Mutating a minibinder against a Leptospiraceae SRPBCC protein

The target was an SRPBCC domain-containing protein from a Leptospiraceae bacterium. Its binding site consisted mostly of helices, with contributions from strands and loops, and mixed acidic side chains with nonpolar surface. All structures and outcomes here were computed rather than measured, and real binding may differ.

Target sequence: MEKSQTLFRRADEIKDIEHVITVRASIVDAFEALTVPAIMDEWGGGPARVQARPNGRYSLWDGDVVGTVKEVEYPRLIVHSFREISWDDAYLDSIVTWTLEETERGTRITLQHTGLPTRRLREIHDEMWAESFLGPLKVHLEGS

Starting binder, 63 residues: MFSFIRWARAFLRFLRLNRGNSSEAAEELRAVQIKRLEEYQREYPDDPEFREIYEEILRLLAA

Each mutant of the binder was made from the best design so far, called the parent sequence, and compared with it.

For L29M+R36V+E43M, the predicted result was a large loss of binding relative to the parent sequence. Binder Leu29 had rested against target Glu131, Gly135 and Pro136, while binder Arg36 had formed salt bridges with target Glu127 and Glu131, and binder Glu43 with target Arg120. The mutant could not be placed reliably on the target, perhaps because those charge pairs were gone.

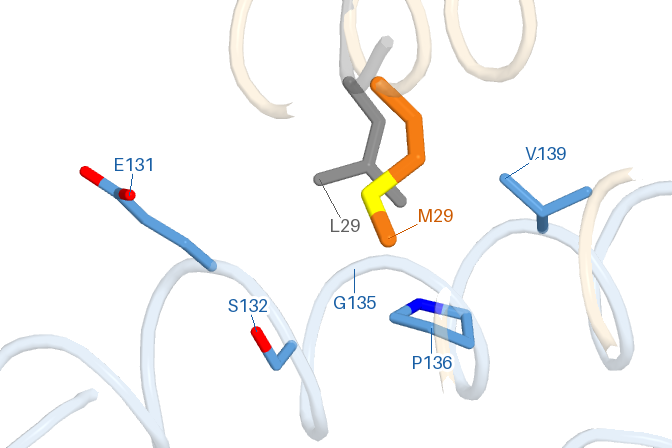
L29M beside target Glu131, Gly135 and Pro136, with the old side chain gray, the new one orange and target residues blue. Only one of the repeated predictions is pictured each time, with dashes for its possible hydrogen bonds; the text goes by what most predictions agree on, which may be fewer bonds.

Next to the parent sequence, R6E+N21Q+Q33R was predicted to bind far worse. Binder Arg6 had paired with target Asp64 and Glu84, Asn21 had grazed target Val139, and Gln33 had hydrogen-bonded to the target's Glu131 backbone. No dependable complex emerged. Repulsion between the new glutamate and the target's acids was a plausible cause.

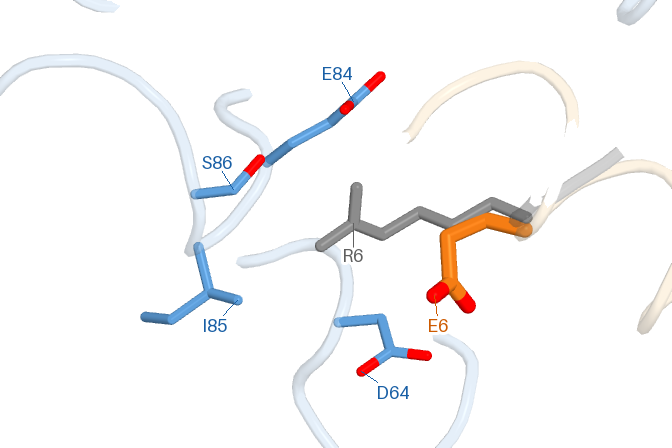
R6E near target Asp64 and Glu84.

R6Q+L17W+V32T greatly underperformed the parent sequence in modelled binding. Binder Gln6 hydrogen-bonded to target Asp64 but lacked arginine's salt bridges. At binder position 17, leucine had lain against target Glu42 and Trp43, whereas tryptophan met Asp41 and Glu42. Binder Thr32 kept little of valine's contact with target Glu131. Any of these changes could have contributed.

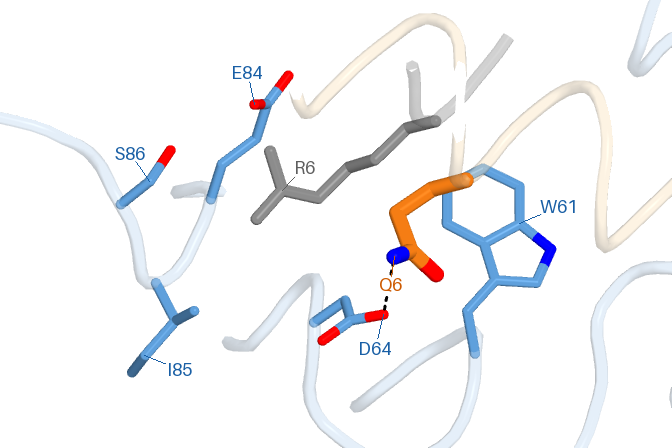
R6Q with target Trp61, Asp64 and Glu84.

As far as predicted binding went, L29Y was beneficial, and this mutant became the parent sequence. Binder Tyr29 kept leucine's contacts with target Glu131, Gly135 and Pro136, reached Val139, and hydrogen-bonded to the Glu131 backbone. A ring tipped with a hydroxyl probably suited this spot, where glycine leaves the target helix exposed. The binder also shifted, bringing its Ala25 onto target Val139 and its Trp7 away from target Met128.

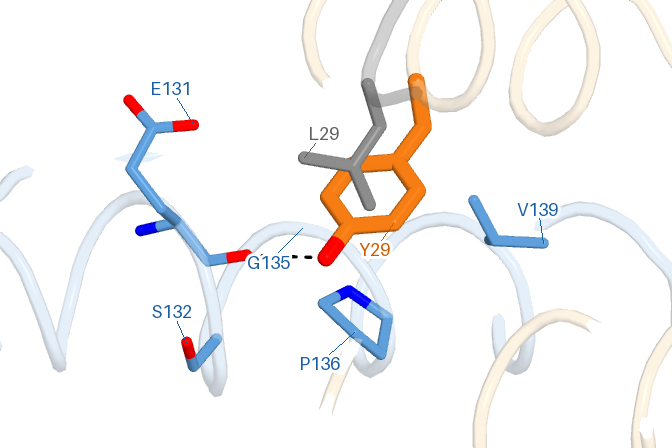
L29Y against target Glu131, Gly135, Pro136 and Val139.

The computed effect of A10L on binding was about neutral, so the parent sequence stayed. Binder Ala10 had touched target Ser132, and the longer leucine also reached Trp61. However, salt bridges from binder Arg6 to target Glu84 and from binder Arg36 to target Glu131 disappeared, possibly offsetting the added packing.

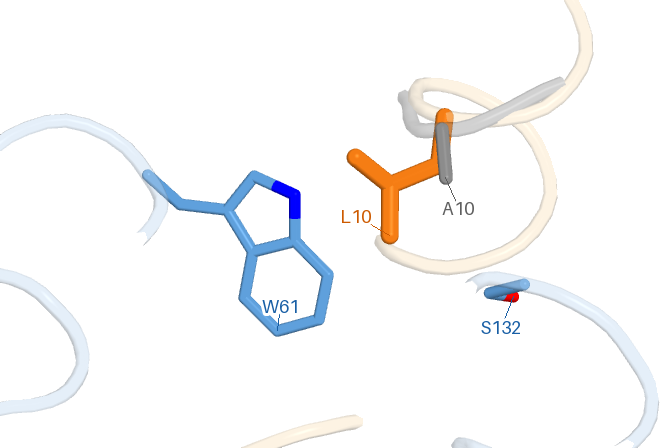
A10L beside target Trp61 and Ser132.

With A25W, the result was a large drop in predicted binding. The binder's small Ala25 had sat against target Val139, and with tryptophan there no trustworthy arrangement was found. This mutation came alone, and the likeliest explanation was that its bulky double ring did not fit.

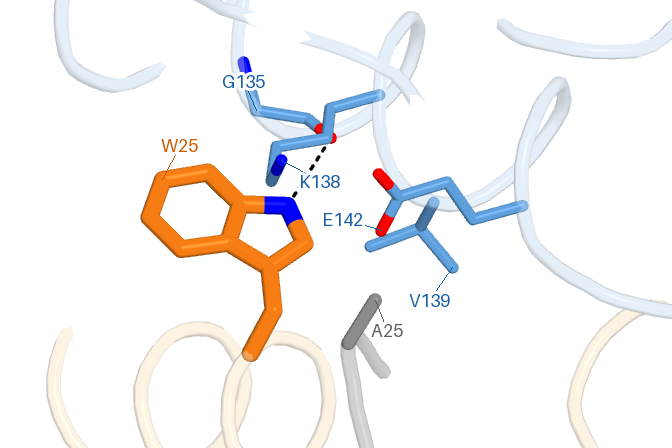
A25W near target Lys138, Val139 and Glu142.

Compared with the parent sequence, A10L+A25L+Q33M was expected to bind better, and all three mutations were carried forward. Binder Leu10 again reached target Trp61. Binder Leu25 extended beyond target Val139 to Lys138 and Glu142, whose side chains have nonpolar stems. Binder Met33 replaced a hydrogen bond to target Glu131 with packing, while binder Trp7 gained a hydrogen bond to that glutamate. Since A10L alone had been neutral, the gain presumably required at least one of the other mutations.

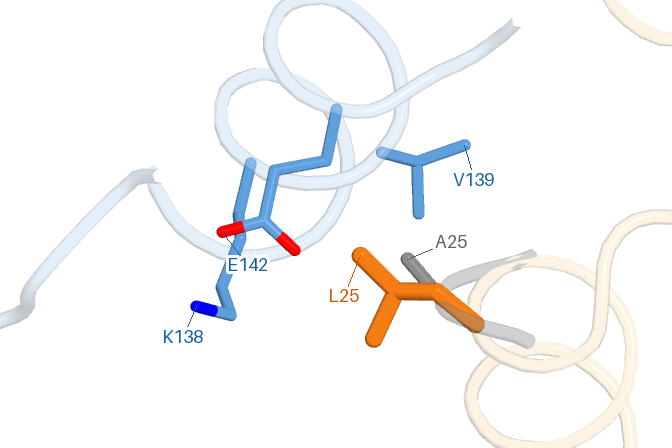
A25L with target Lys138, Val139 and Glu142.

L10V+L17H+Y40I fell far short of the new parent sequence in predicted binding. Binder Val10 and His17 kept the leucines' packing partners, and His17 added a hydrogen bond to target His140. Binder Ile40 lost only a marginal contact with target Glu127. These local changes explained little, although hydrogen bonds from binder Trp7 to target Glu131 and from binder Arg13 to the target's Gly46 backbone also vanished.

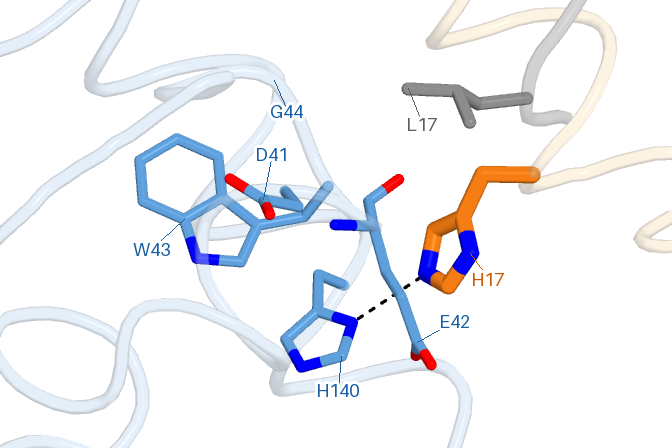
L17H among target Glu42, Trp43 and His140.

For modelled binding, L17I+L25Y+A26S was strongly detrimental. Binder Ile17 held target Glu42 but lost Trp43, binder Tyr25 exchanged target Glu142 for Gly135, and binder Ser26 settled against target Val139, which alanine had only brushed. Isoleucine branches closer to the backbone than leucine, and serine is less favorable in a helix than alanine, so both shape and helix stability may have mattered.

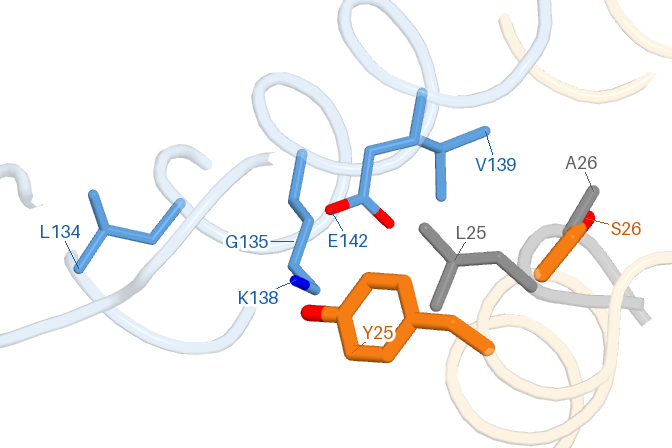
L25Y and A26S near target Gly135, Lys138, Val139 and Glu142.

The effect of R6K+L25A+Y29H was a reduction in predicted binding. Binder Lys6 preserved the salt bridge to target Asp64, and binder His29 preserved the hydrogen bond to the target's Glu131 backbone. Yet His29 no longer reached target Val139, and binder Ala25 gave up target Lys138 and Glu142, suggesting that thinner coverage of this helix was costly.

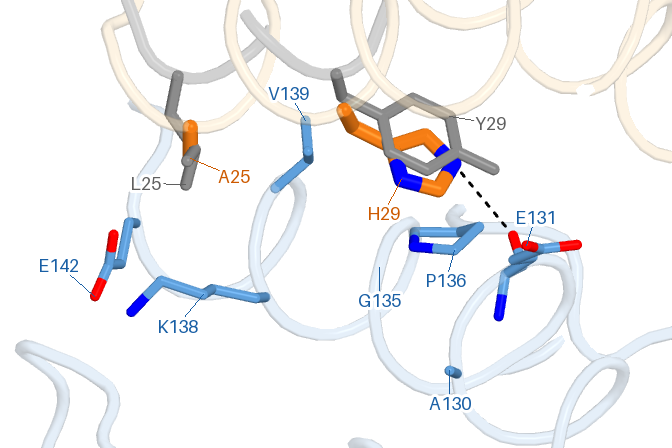
Y29H and L25A along target Glu131, Lys138, Val139 and Glu142.

For L10F+R13Y+L17A, the calculation gave a large loss of binding. In the parent sequence, Leu10 had touched target Trp61 and Ser132, Arg13 had bonded to the target's Gly46 backbone, and Leu17 had covered target Glu42 and Trp43. The mutant's placement was uncertain, so crowding by the new rings and a gap left by alanine remained only possibilities.

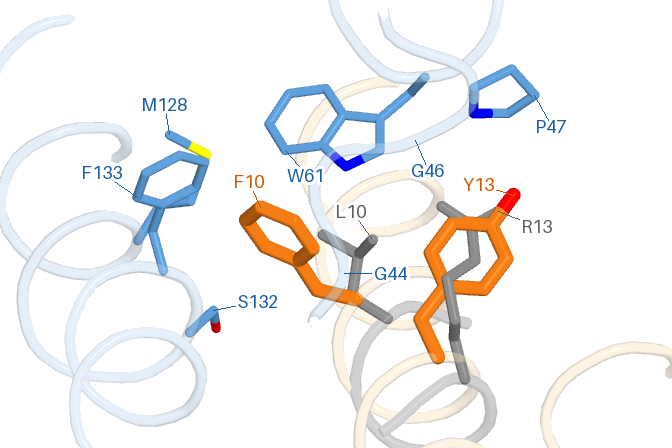
L10F and R13Y near target Gly46, Trp61 and Ser132.

Set beside the parent sequence, R6V+L10H+R36V was predicted to bind much worse. The valines removed the charges that had paired with target Asp64, Glu127 and Glu131, and histidine put a polar ring where leucine had met target Trp61. No reliable complex was obtained, consistent with a need for positive charge opposite these acids.

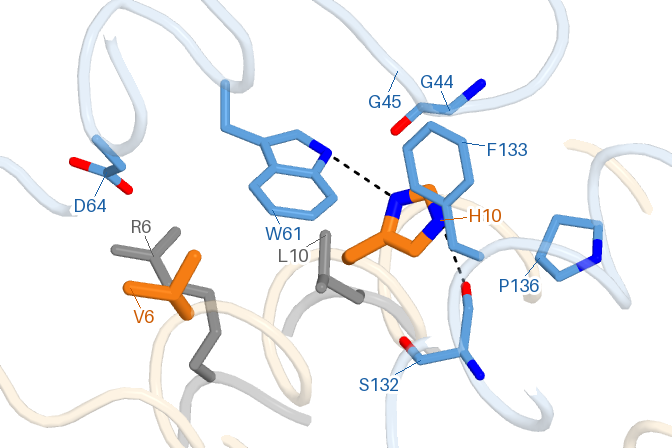
L10H and R6V with target Trp61, Asp64 and Ser132.

R6K+L17I+Y29Q underperformed the parent sequence in computed binding. Binder Ile17 and Gln29 retained their predecessors' partners, but binder Lys6 touched target Asp64 without a salt bridge. Target Glu131 also lost its contacts with binder Trp7 and Met33 while gaining Val32, so part of the cost may have arisen away from the mutated positions.

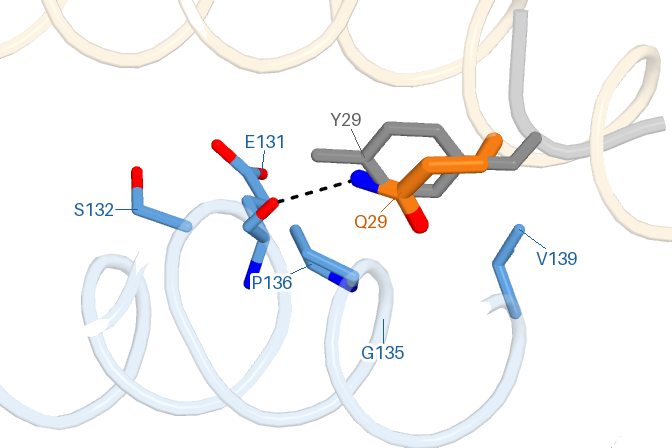
Y29Q beside target Glu131, Gly135, Pro136 and Val139.

In terms of predicted binding, F14Y+N18G+L25F was roughly neutral, and it was not kept. Binder Tyr14 stayed on target Pro136 but left Val139, and binder Gly18 lost a faint contact with that valine. Binder Phe25 traded target Glu142 for Gly135. New packing by binder Ala26 on target Val139 and binder Tyr29 on target Glu131 may have compensated.

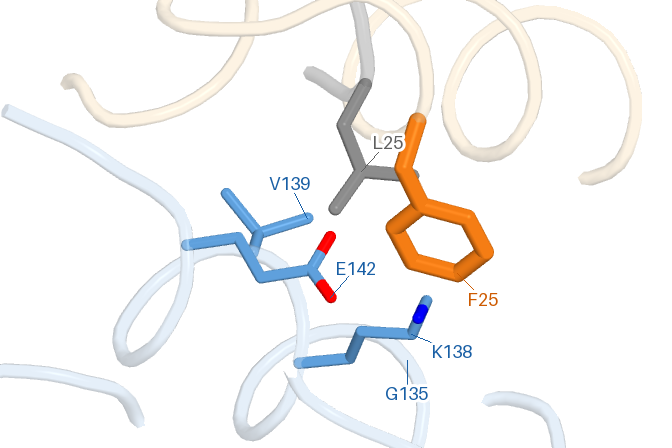
L25F near target Gly135, Lys138, Val139 and Glu142.

The modelled effect of L17K+L25H+R36K on binding was a steep reduction. Binder Lys17 lost target Trp43, binder His25 retained only target Lys138, and binder Lys36 paired with target Glu127 but no longer Glu131. The binder also moved on the site. Replacing both leucines with polar residues probably weakened its nonpolar packing.

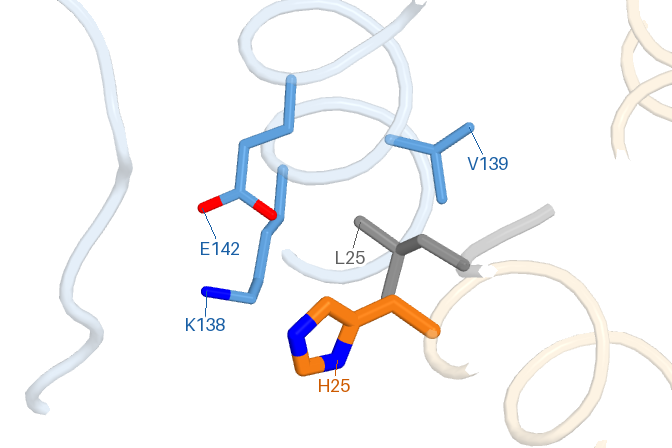
L25H with target Lys138, Val139 and Glu142.

For M1G+R6K+L60E, the result was a gain in predicted binding, and the mutations were kept. Binder Gly1 preserved methionine's backbone hydrogen bond to target Ser86. Binder Lys6 maintained the salt bridge to target Asp64 and added packing against Trp61. Binder position 60 had no steady contact with the target before or after. The contacts did not settle which mutation helped, especially as R6K had also appeared in two poorer mutants.

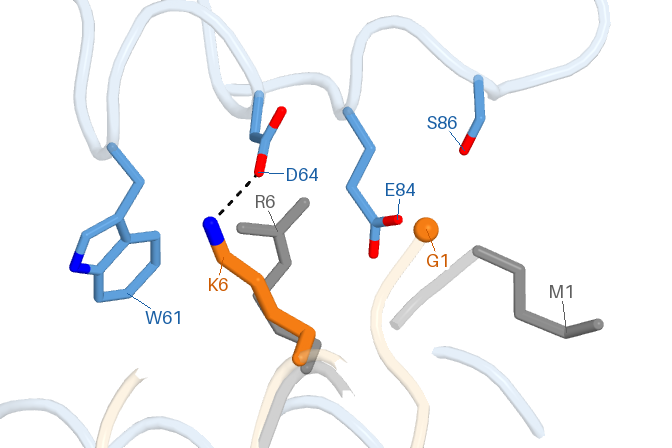
R6K and M1G near target Trp61, Asp64, Glu84 and Ser86.

The best design overall therefore carried M1G+R6K+A10L+A25L+L29Y+Q33M+L60E. It was predicted to bind far better than the starting binder, with a confidently modelled interface.

Final sequence: GFSFIKWARLFLRFLRLNRGNSSELAEEYRAVMIKRLEEYQREYPDDPEFREIYEEILRELAA

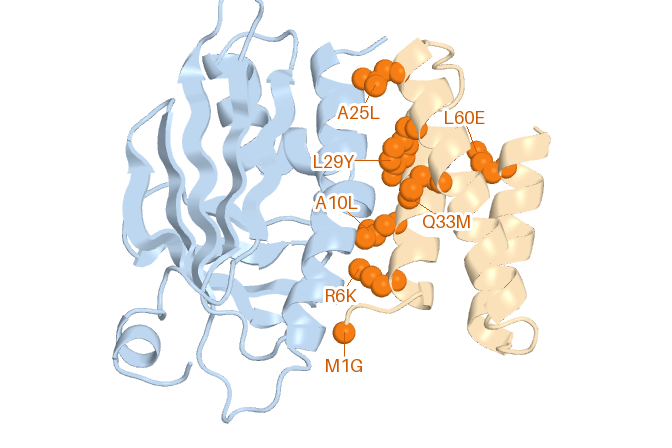
The final complex, with the target pale blue, the binder pale orange and side chains that differ from the start as orange spheres.

Overall, the predictions favored broad packing along the target helix running through Glu131 to Glu142, supplied by binder Phe14, Leu25, Tyr29 and Met33, with a hydrogen bond from Trp7. Tyr29, which combined packing with a bond to the target backbone, was the only gain traced to a single mutation. They also favored binder Leu10 against target Trp61 and Leu17 against target Glu42 and Trp43. Around these contacts, the preferred designs had lysine or arginine at binder position 6 facing target Asp64, Arg36 facing target Glu127 and Glu131, and Arg13 near the target's Gly46 backbone.

The predictions disfavored tryptophan at binder position 25, although phenylalanine was tolerated there in one combination. They also went against every mutant that replaced binder Leu17 or Arg36 or removed the positive charge at position 6. Those changes always came with others, so the case for avoiding them was suggestive rather than conclusive.